The nanobody in this study covers one face of a helix on the bacterial UPF0102 protein A2278_06070, along with neighboring strands and loops. That surface mixes hydrophobic side chains with positively charged ones.

Target sequence: MPDTRGVGGLGEKIASDFLKKSGYRVIEKNFRSRYGEIDIIALDGQDIVFVEVKLRNNLSFGSGREAVSPAKQLRIIKSAVDYIKKKSLEGRNVRFDVIEVCGRRDTVEHIKSAFGSSRLYTL

Starting nanobody: QVQLQESGGGLVQPGGSLRLSCAASGRTDDDKDGSWFRQAPGKEREFVAVAFENMPLTFYADSVQGRFTVSRDDAKNTVYLQMNSLKPEDTAVYYCAIFMEEKDDDDIDYWGQGTQVTVSS

The two are predicted to dock like this:
Amino acid sequence: MPDTRGVGGLGEKIASDFLKKSGYRVIEKNFRSRYGEIDIIALDGQDIVFVEVKLRNNLSFGSGREAVSPAKQLRIIKSAVDYIKKKSLEGRNVRFDVIEVCGRRDTVEHIKSAFGSSRLYTL
Amino acid sequence: QVQLQESGGGLVQPGGSLRLSCAASGRTDDDKDGSWFRQAPGKEREFVAVAFENMPLTFYADSVQGRFTVSRDDAKNTVYLQMNSLKPEDTAVYYCAIFMEEKDDDDIDYWGQGTQVTVSS
Repeated sequence: MPDTRGVGGLGEKIASDFLKKSGYRVIEKNFRSRYGEIDIIALDGQDIVFVEVKLRNNLSFGSGREAVSPAKQLRIIKSAVDYIKKKSLEGRNVRFDVIEVCGRRDTVEHIKSAFGSSRLYTL
Repeated sequence: QVQLQESGGGLVQPGGSLRLSCAASGRTDDDKDGSWFRQAPGKEREFVAVAFENMPLTFYADSVQGRFTVSRDDAKNTVYLQMNSLKPEDTAVYYCAIFMEEKDDDDIDYWGQGTQVTVSS
């Protein structure tokens, strides 16, 4: 019996495994802040990458590129700042990626810098 | 309750500059992070930039990185967006917004009314 609550967790596991095979170091999953949740947090060398995972059941639904809403983008960004403060990771570059997982084909599309990046330097 | 007023939009030639302001009034003592969004004709509203109150962190959409600068004046409860090297693709209504704590409804609590920026030759 499929558990609909487990479907998101499977997509996140597939995305996490893809990132690890791609040379990323996954350092946190399902981080919650007062602003929202970040699915995966990883390191790409010196860069901190915050990843939103989107699960798709069917490749034929238009583009797999349906955008993260502006409000959700901002919540993810604010949650990322909370994480950076909590882990004392100021001074690293930041990137926001989307990984789309098609469970039917076990395929992954990784969209780098999907909604922004930052330089975390003081002026 | 918070009220947001954007100003500084207008018509400018490609390569020009504009500075947008977003003044906040009402109860603004909780969350003073300042963010900018824009909506171009026929497009979805998109994130542009955000500046944070308590640390020297700014985030930009890739399309504006290096050309736009967001900043804050805490004494005036005002957020600025300095837009340099403007392109026709920057033509949009620009909105400021104040971020709410996470809820299931996904809405940002407060949006301004928007200010039009038009970049045309």

Numbering runs sequentially along each chain, with no antibody scheme. The target's helix presents Leu74, Ile77 and Val81 beside the basic Arg75 and Lys78. Val94, Phe96 and Ser117 lie on strands, and Arg34 and Tyr35 in a loop.

All structures and binding changes here are computed, not measured at the bench. Each mutant is built on, and compared with, the incumbent, the best design so far.

## Mutant 1: F52Y

As a result of F52Y, predicted affinity falls. The binder's Phe52, in CDR2, rests against the target's Ile77, Lys78 and Val81. Tyrosine adds a hydroxyl that may be hard to accommodate among these mostly nonpolar contacts, though the mutant has no reliable pose to confirm this.

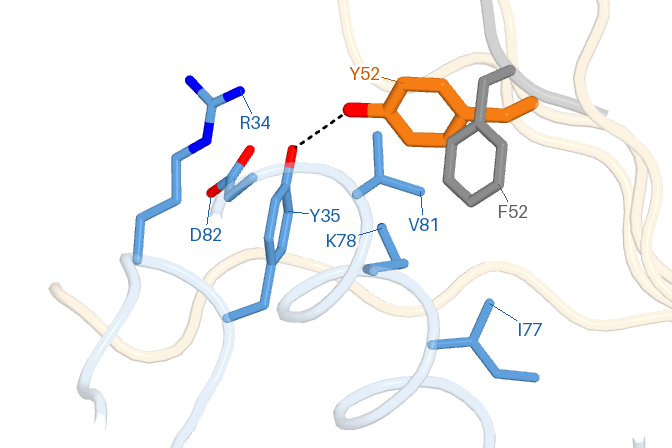
F52Y near Ile77, Lys78 and Val81, with the old side chain gray, the new one orange and the target's residues blue. These views use one predicted model apiece and draw its polar contacts as dashes; the description keeps to bonds found in a majority of the models.

## Mutant 2: D33Q and F99G

If D33Q and F99G were made together, binding would probably be compromised. The binder's Asp33, in CDR1, forms a salt bridge with the target's Lys78, while Phe99 in CDR3 leans on the target's Leu74. Glutamine removes the charge and glycine the ring. The mutant's placement is uncertain, and either edit could be responsible.

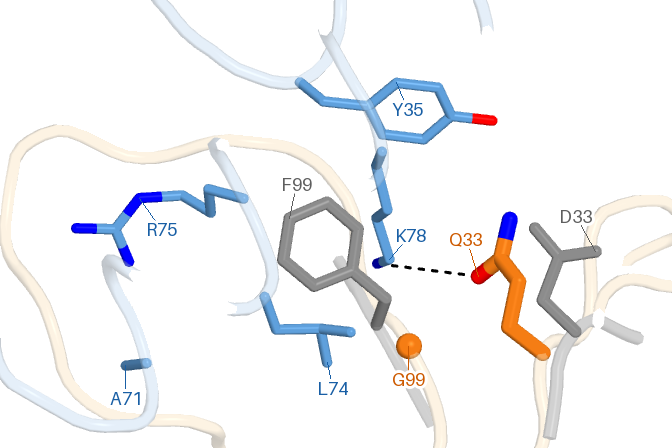
D33Q and F99G near the target's Leu74, Arg75 and Lys78.

## Mutant 3: D106P

The D106P variant is assessed next, and its predicted binding is on par with the incumbent's. In CDR3, Asp106 forms a salt bridge with the target's Arg75, whereas proline makes no lasting contact. The binder's Thr58 also loses its backbone hydrogen bond to the target's Ser118. The bridge appears dispensable, and the starting design stays.

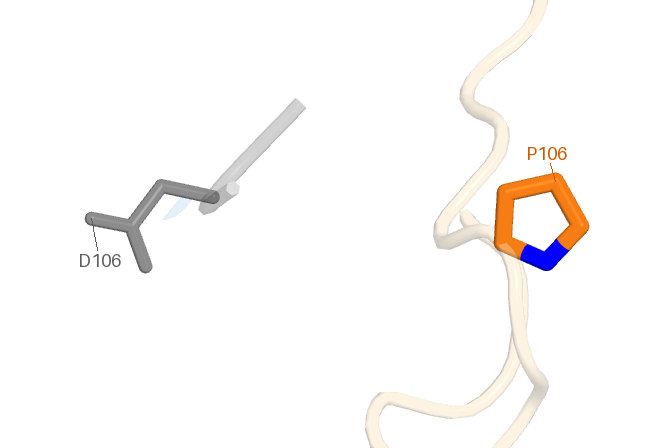
D106P, with the old binder laid onto the new pose and no target residue close enough to draw.

## Mutant 4: F52Y and E102D

As long as F52Y and E102D are included, the binder is expected to underperform the incumbent. Its Glu102, in CDR3, touches the target's Tyr35 and hydrogen-bonds backbone to backbone with Arg34. Aspartate is shorter, but no dependable pose shows the consequence. Since F52Y is unfavorable alone, E102D cannot be judged.

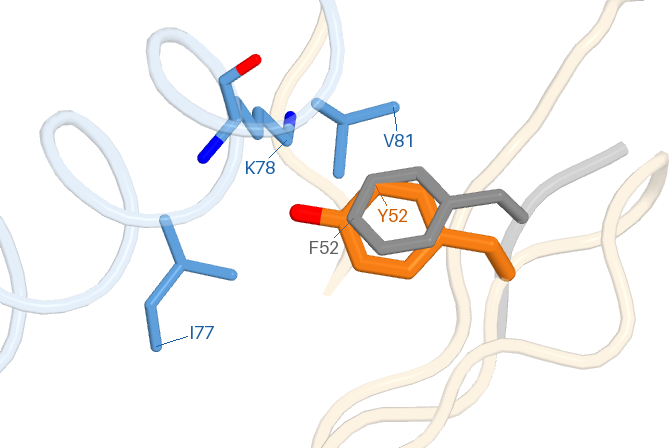
F52Y beside the target's Ile77, Lys78 and Val81.

## Mutant 5: F52W and N54V

With F52W and N54V, computed affinity drops. Both edits lie in CDR2, where Asn54 only grazes the target's Lys85. Tryptophan may be too large for Phe52's place on the target's helix, which would fit the tyrosine result, but the pose is unresolved and the valine could contribute.

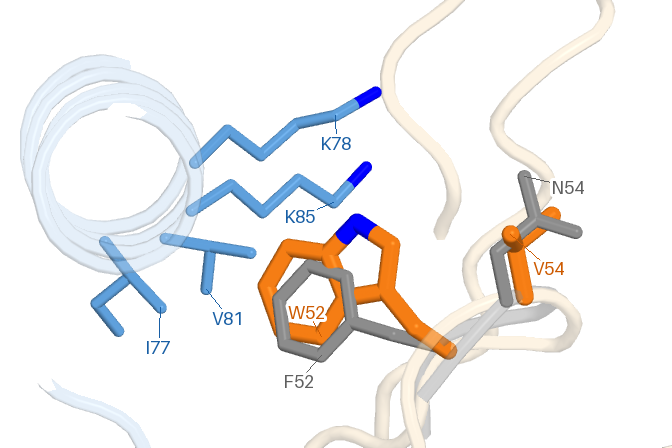
F52W and N54V near the target's Ile77, Lys78, Val81 and Lys85.

## Mutant 6: F99L

Making F99L would probably improve binding greatly. Where Phe99 contacts the target's Leu74, leucine reaches both Leu74 and Arg75, and its backbone hydrogen-bonds to Lys78. The binder's framework Trp111 also settles against the target's Pro70. A smaller, branched hydrophobe seems to let CDR3 sit more snugly on the helix. This mutant becomes the incumbent.

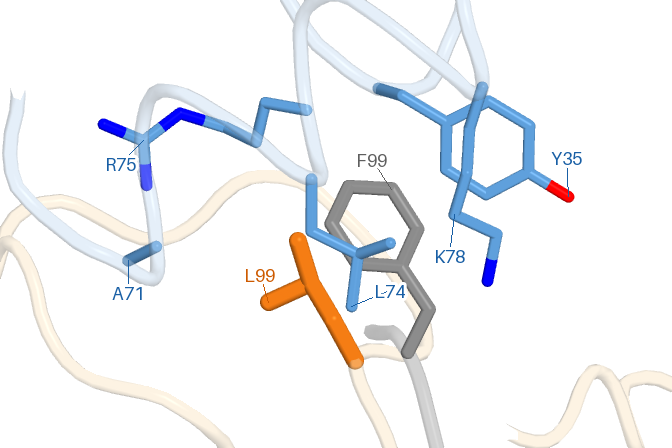
F99L among the target's Ala71, Leu74, Arg75 and Lys78.

## Mutant 7: L99W

For the L99W variant, modelled binding is far weaker than the incumbent's. A broad, rigid ring replaces the leucine fitted against the target's Leu74 and Arg75, and no trustworthy pose emerges. Leucine outranks both aromatics tried here, suggesting that space is limited.

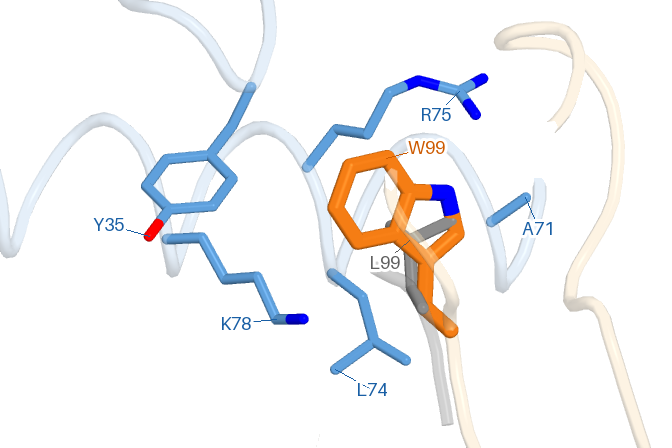
L99W near the target's Leu74, Arg75 and Lys78.

## Mutant 8: N54I and I108S

While it carries N54I and I108S, the binder is predicted to trail the incumbent. Its Ile54 gains contact with the target's Lys85. In CDR3, however, Ile108 covers the target's Pro70, Ala71 and Leu74, while serine merely brushes Arg75. The binder's Met55 also leaves the target's Val81, and Asp109 replaces Asp106 as the binder's salt-bridge partner for Arg75. Lost hydrophobic packing is a plausible cause, though neither edit is tested alone.

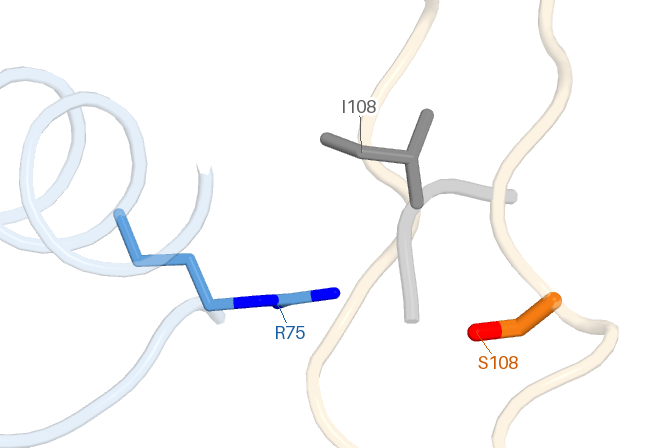
I108S near the target's Arg75, with the old binder laid onto the new pose.

## Mutant 9: F59H

As a result of F59H, much predicted affinity is lost. Phe59, in CDR2, nestles among the target's Ile77, Val81, Val94, Phe96 and Ser118. Histidine keeps Ile77 and Phe96 and hydrogen-bonds to the target's backbone at Ser117 and Arg119, but gives up both valines. The new polar bonds apparently cannot repay that loss of nonpolar contact.

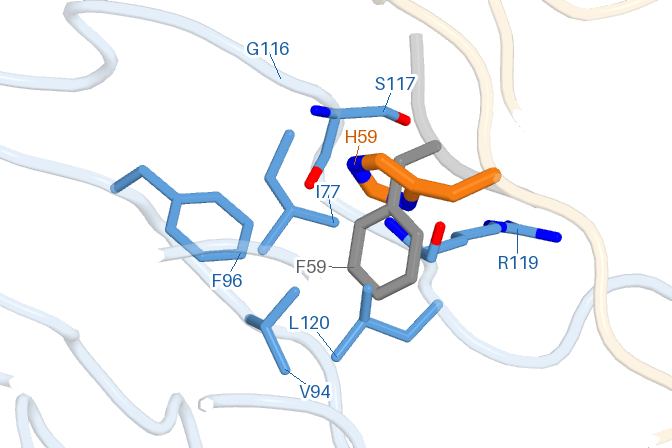
F59H with the target's Ile77, Val94, Phe96, Ser117 and Arg119.

## Mutant 10: L57R

If L57R were made, binding would likely be improved. Leu57, in CDR2, touches the target's Val81. Arginine instead hydrogen-bonds to the target's backbone at Glu90, Arg92 and Ser118, also bonds to the Ser118 side chain, and lies against Leu120. Its length and hydrogen-bond donors seem well suited to exposed backbone carbonyls. Elsewhere, the binder's Glu101 gains a salt bridge with the target's Arg34, while the binder's Asp31 loses a hydrogen bond to the target's Tyr35. The new incumbent carries F99L and L57R.

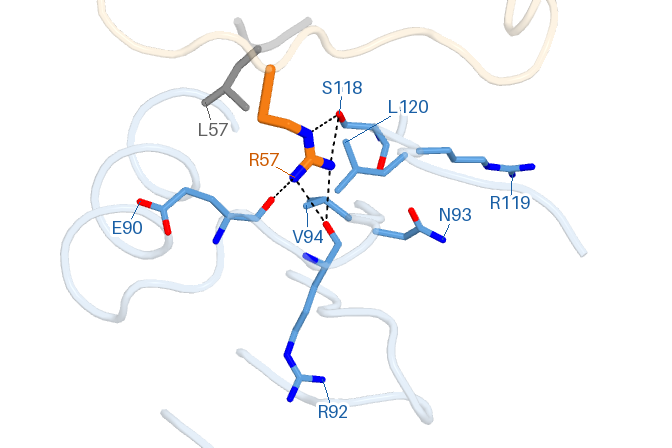
L57R with the target's Glu90, Arg92, Ser118 and Leu120.

## Mutant 11: D106P and D107W

Next comes the variant with D106P and D107W, whose computed binding is stronger than the incumbent's. Pro106 again gives up the salt bridge to the target's Arg75. Its CDR3 neighbor Asp107 only skims the target's Ala71 and Arg75, whereas tryptophan packs against Tyr35 and Arg75 and hydrogen-bonds to the Arg34 backbone. The gain comes even though the binder's Asp33 and Leu99 lose their bonds to the target's Lys78. Both edits are carried forward.

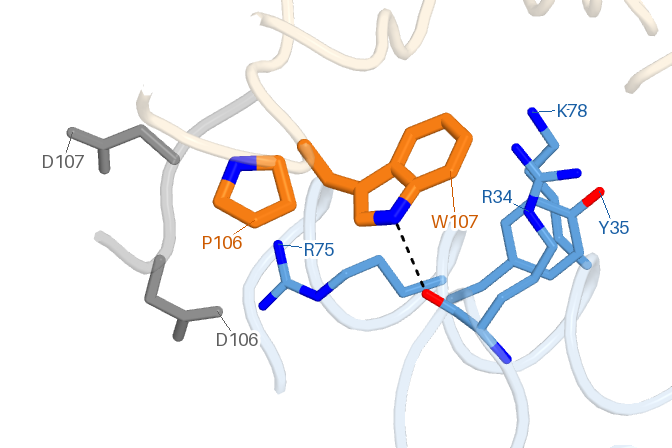
D106P and D107W near the target's Arg34, Tyr35 and Arg75, with the old binder laid onto the new pose.

## Mutant 12: W107D

As long as W107D is included, the binder is expected to fall short of the incumbent. The restored aspartate hardly reaches the target's Ala71, and the tryptophan's contacts vanish. The bonds to the target's Lys78 return, while the binder's Phe47 loses the target's Phe115 and Gly116. Because Pro106 remains, this reversal isolates the tryptophan's benefit, which plausibly comes from its broad ring lying against aromatic and arginine side chains.

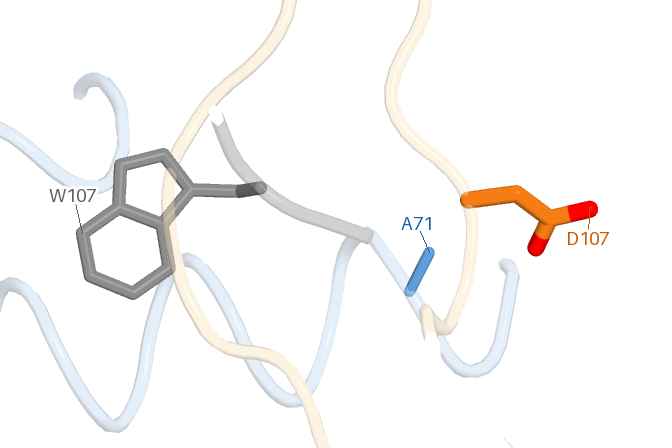
W107D near the target's Ala71, with the old binder laid onto the new pose.

## Mutant 13: E101L

With E101L, predicted affinity falls sharply. Neither the incumbent's Glu101, in CDR3, nor the leucine holds a steady contact with the target. Yet the pose shifts, and the binder's Arg57 loses its hydrogen bonds to the target's Glu90 and Ser118. Glutamate may support the loop's shape or complement nearby positive charge, but direct contacts do not explain the result.

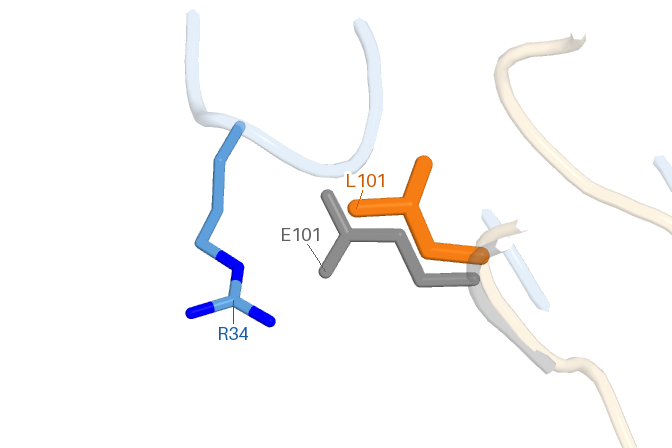
E101L near the target's Arg34.

## Mutant 14: M100D and E101L

Making M100D and E101L together would probably compromise binding severely. Neither original CDR3 residue touches the target consistently, and the mutant cannot be placed with confidence. Moving the negative charge one position along does not rescue E101L, and the effect of M100D alone remains unknown.

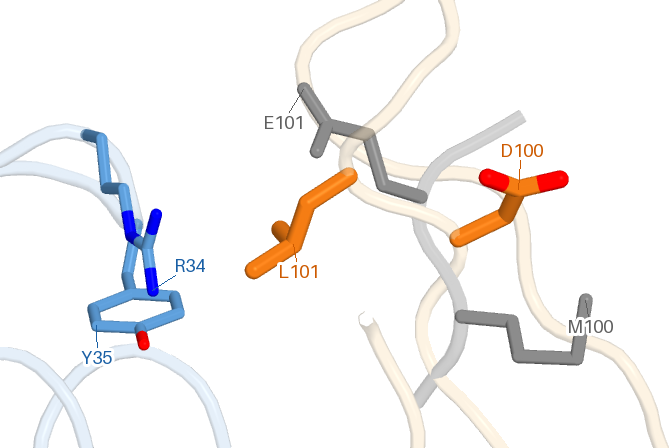
M100D and E101L near the target's Arg34 and Tyr35.

## Mutant 15: D33I

In the D33I variant, modelled binding is much weaker than the incumbent's. The binder's Asp33 now only brushes the target's Leu74 and Lys78, and isoleucine packs against both. However, the binder's Trp107 loses its hydrogen bond to the target's Arg34 backbone. Removing a negative charge beside Lys78, or disturbing CDR3, may outweigh the added packing.

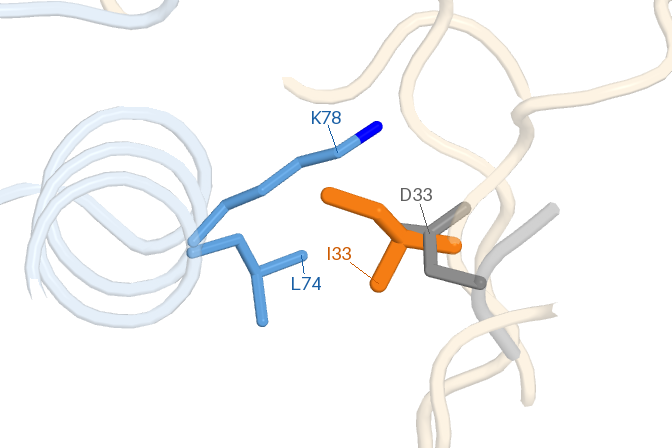
D33I beside the target's Leu74 and Lys78.

## What this target wants from a binder

The best design overall is mutant 11, carrying L57R, F99L, D106P and D107W. It has a confidently modelled interface and is predicted to bind far better than the starting nanobody.

Final sequence: QVQLQESGGGLVQPGGSLRLSCAASGRTDDDKDGSWFRQAPGKEREFVAVAFENMPRTFYADSVQGRFTVSRDDAKNTVYLQMNSLKPEDTAVYYCAILMEEKDDPWIDYWGQGTQVTVSS

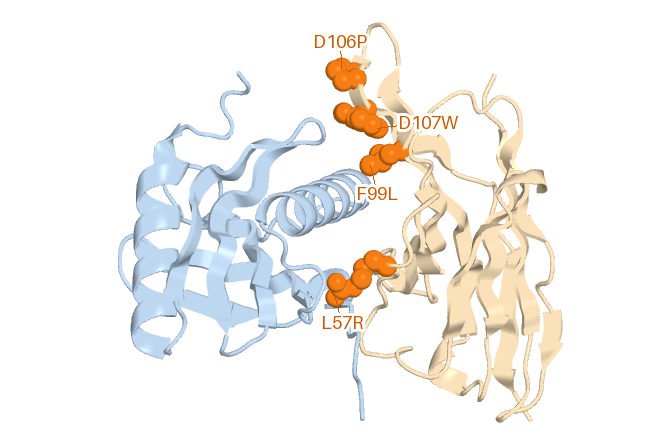
The final complex, with the target pale blue, the binder pale orange and side chains that differ from the start as orange spheres.

The predictions favor a closely fitted hydrophobic center: phenylalanine at binder positions 52 and 59, against the target's Ile77 and Val81, and leucine at 99, against Leu74 and Arg75. The framework's Phe37, Phe47 and Trp111 extend this packing.

At the edges, they favor long or broad side chains that can bond to the target's backbone: arginine at binder position 57, reaching Glu90, Arg92 and Ser118, and tryptophan at 107, beside Arg34 and Tyr35. Binder position 106 tolerates proline and appears not to need its salt bridge.

They disfavor polar rings at binder positions 52 and 59, aromatic bulk at 99 and, less certainly, serine at 108. They also favor keeping the binder's Asp33 and Glu101, since hydrophobic replacements are predicted to be costly even though these acids make little direct contact in the final complex.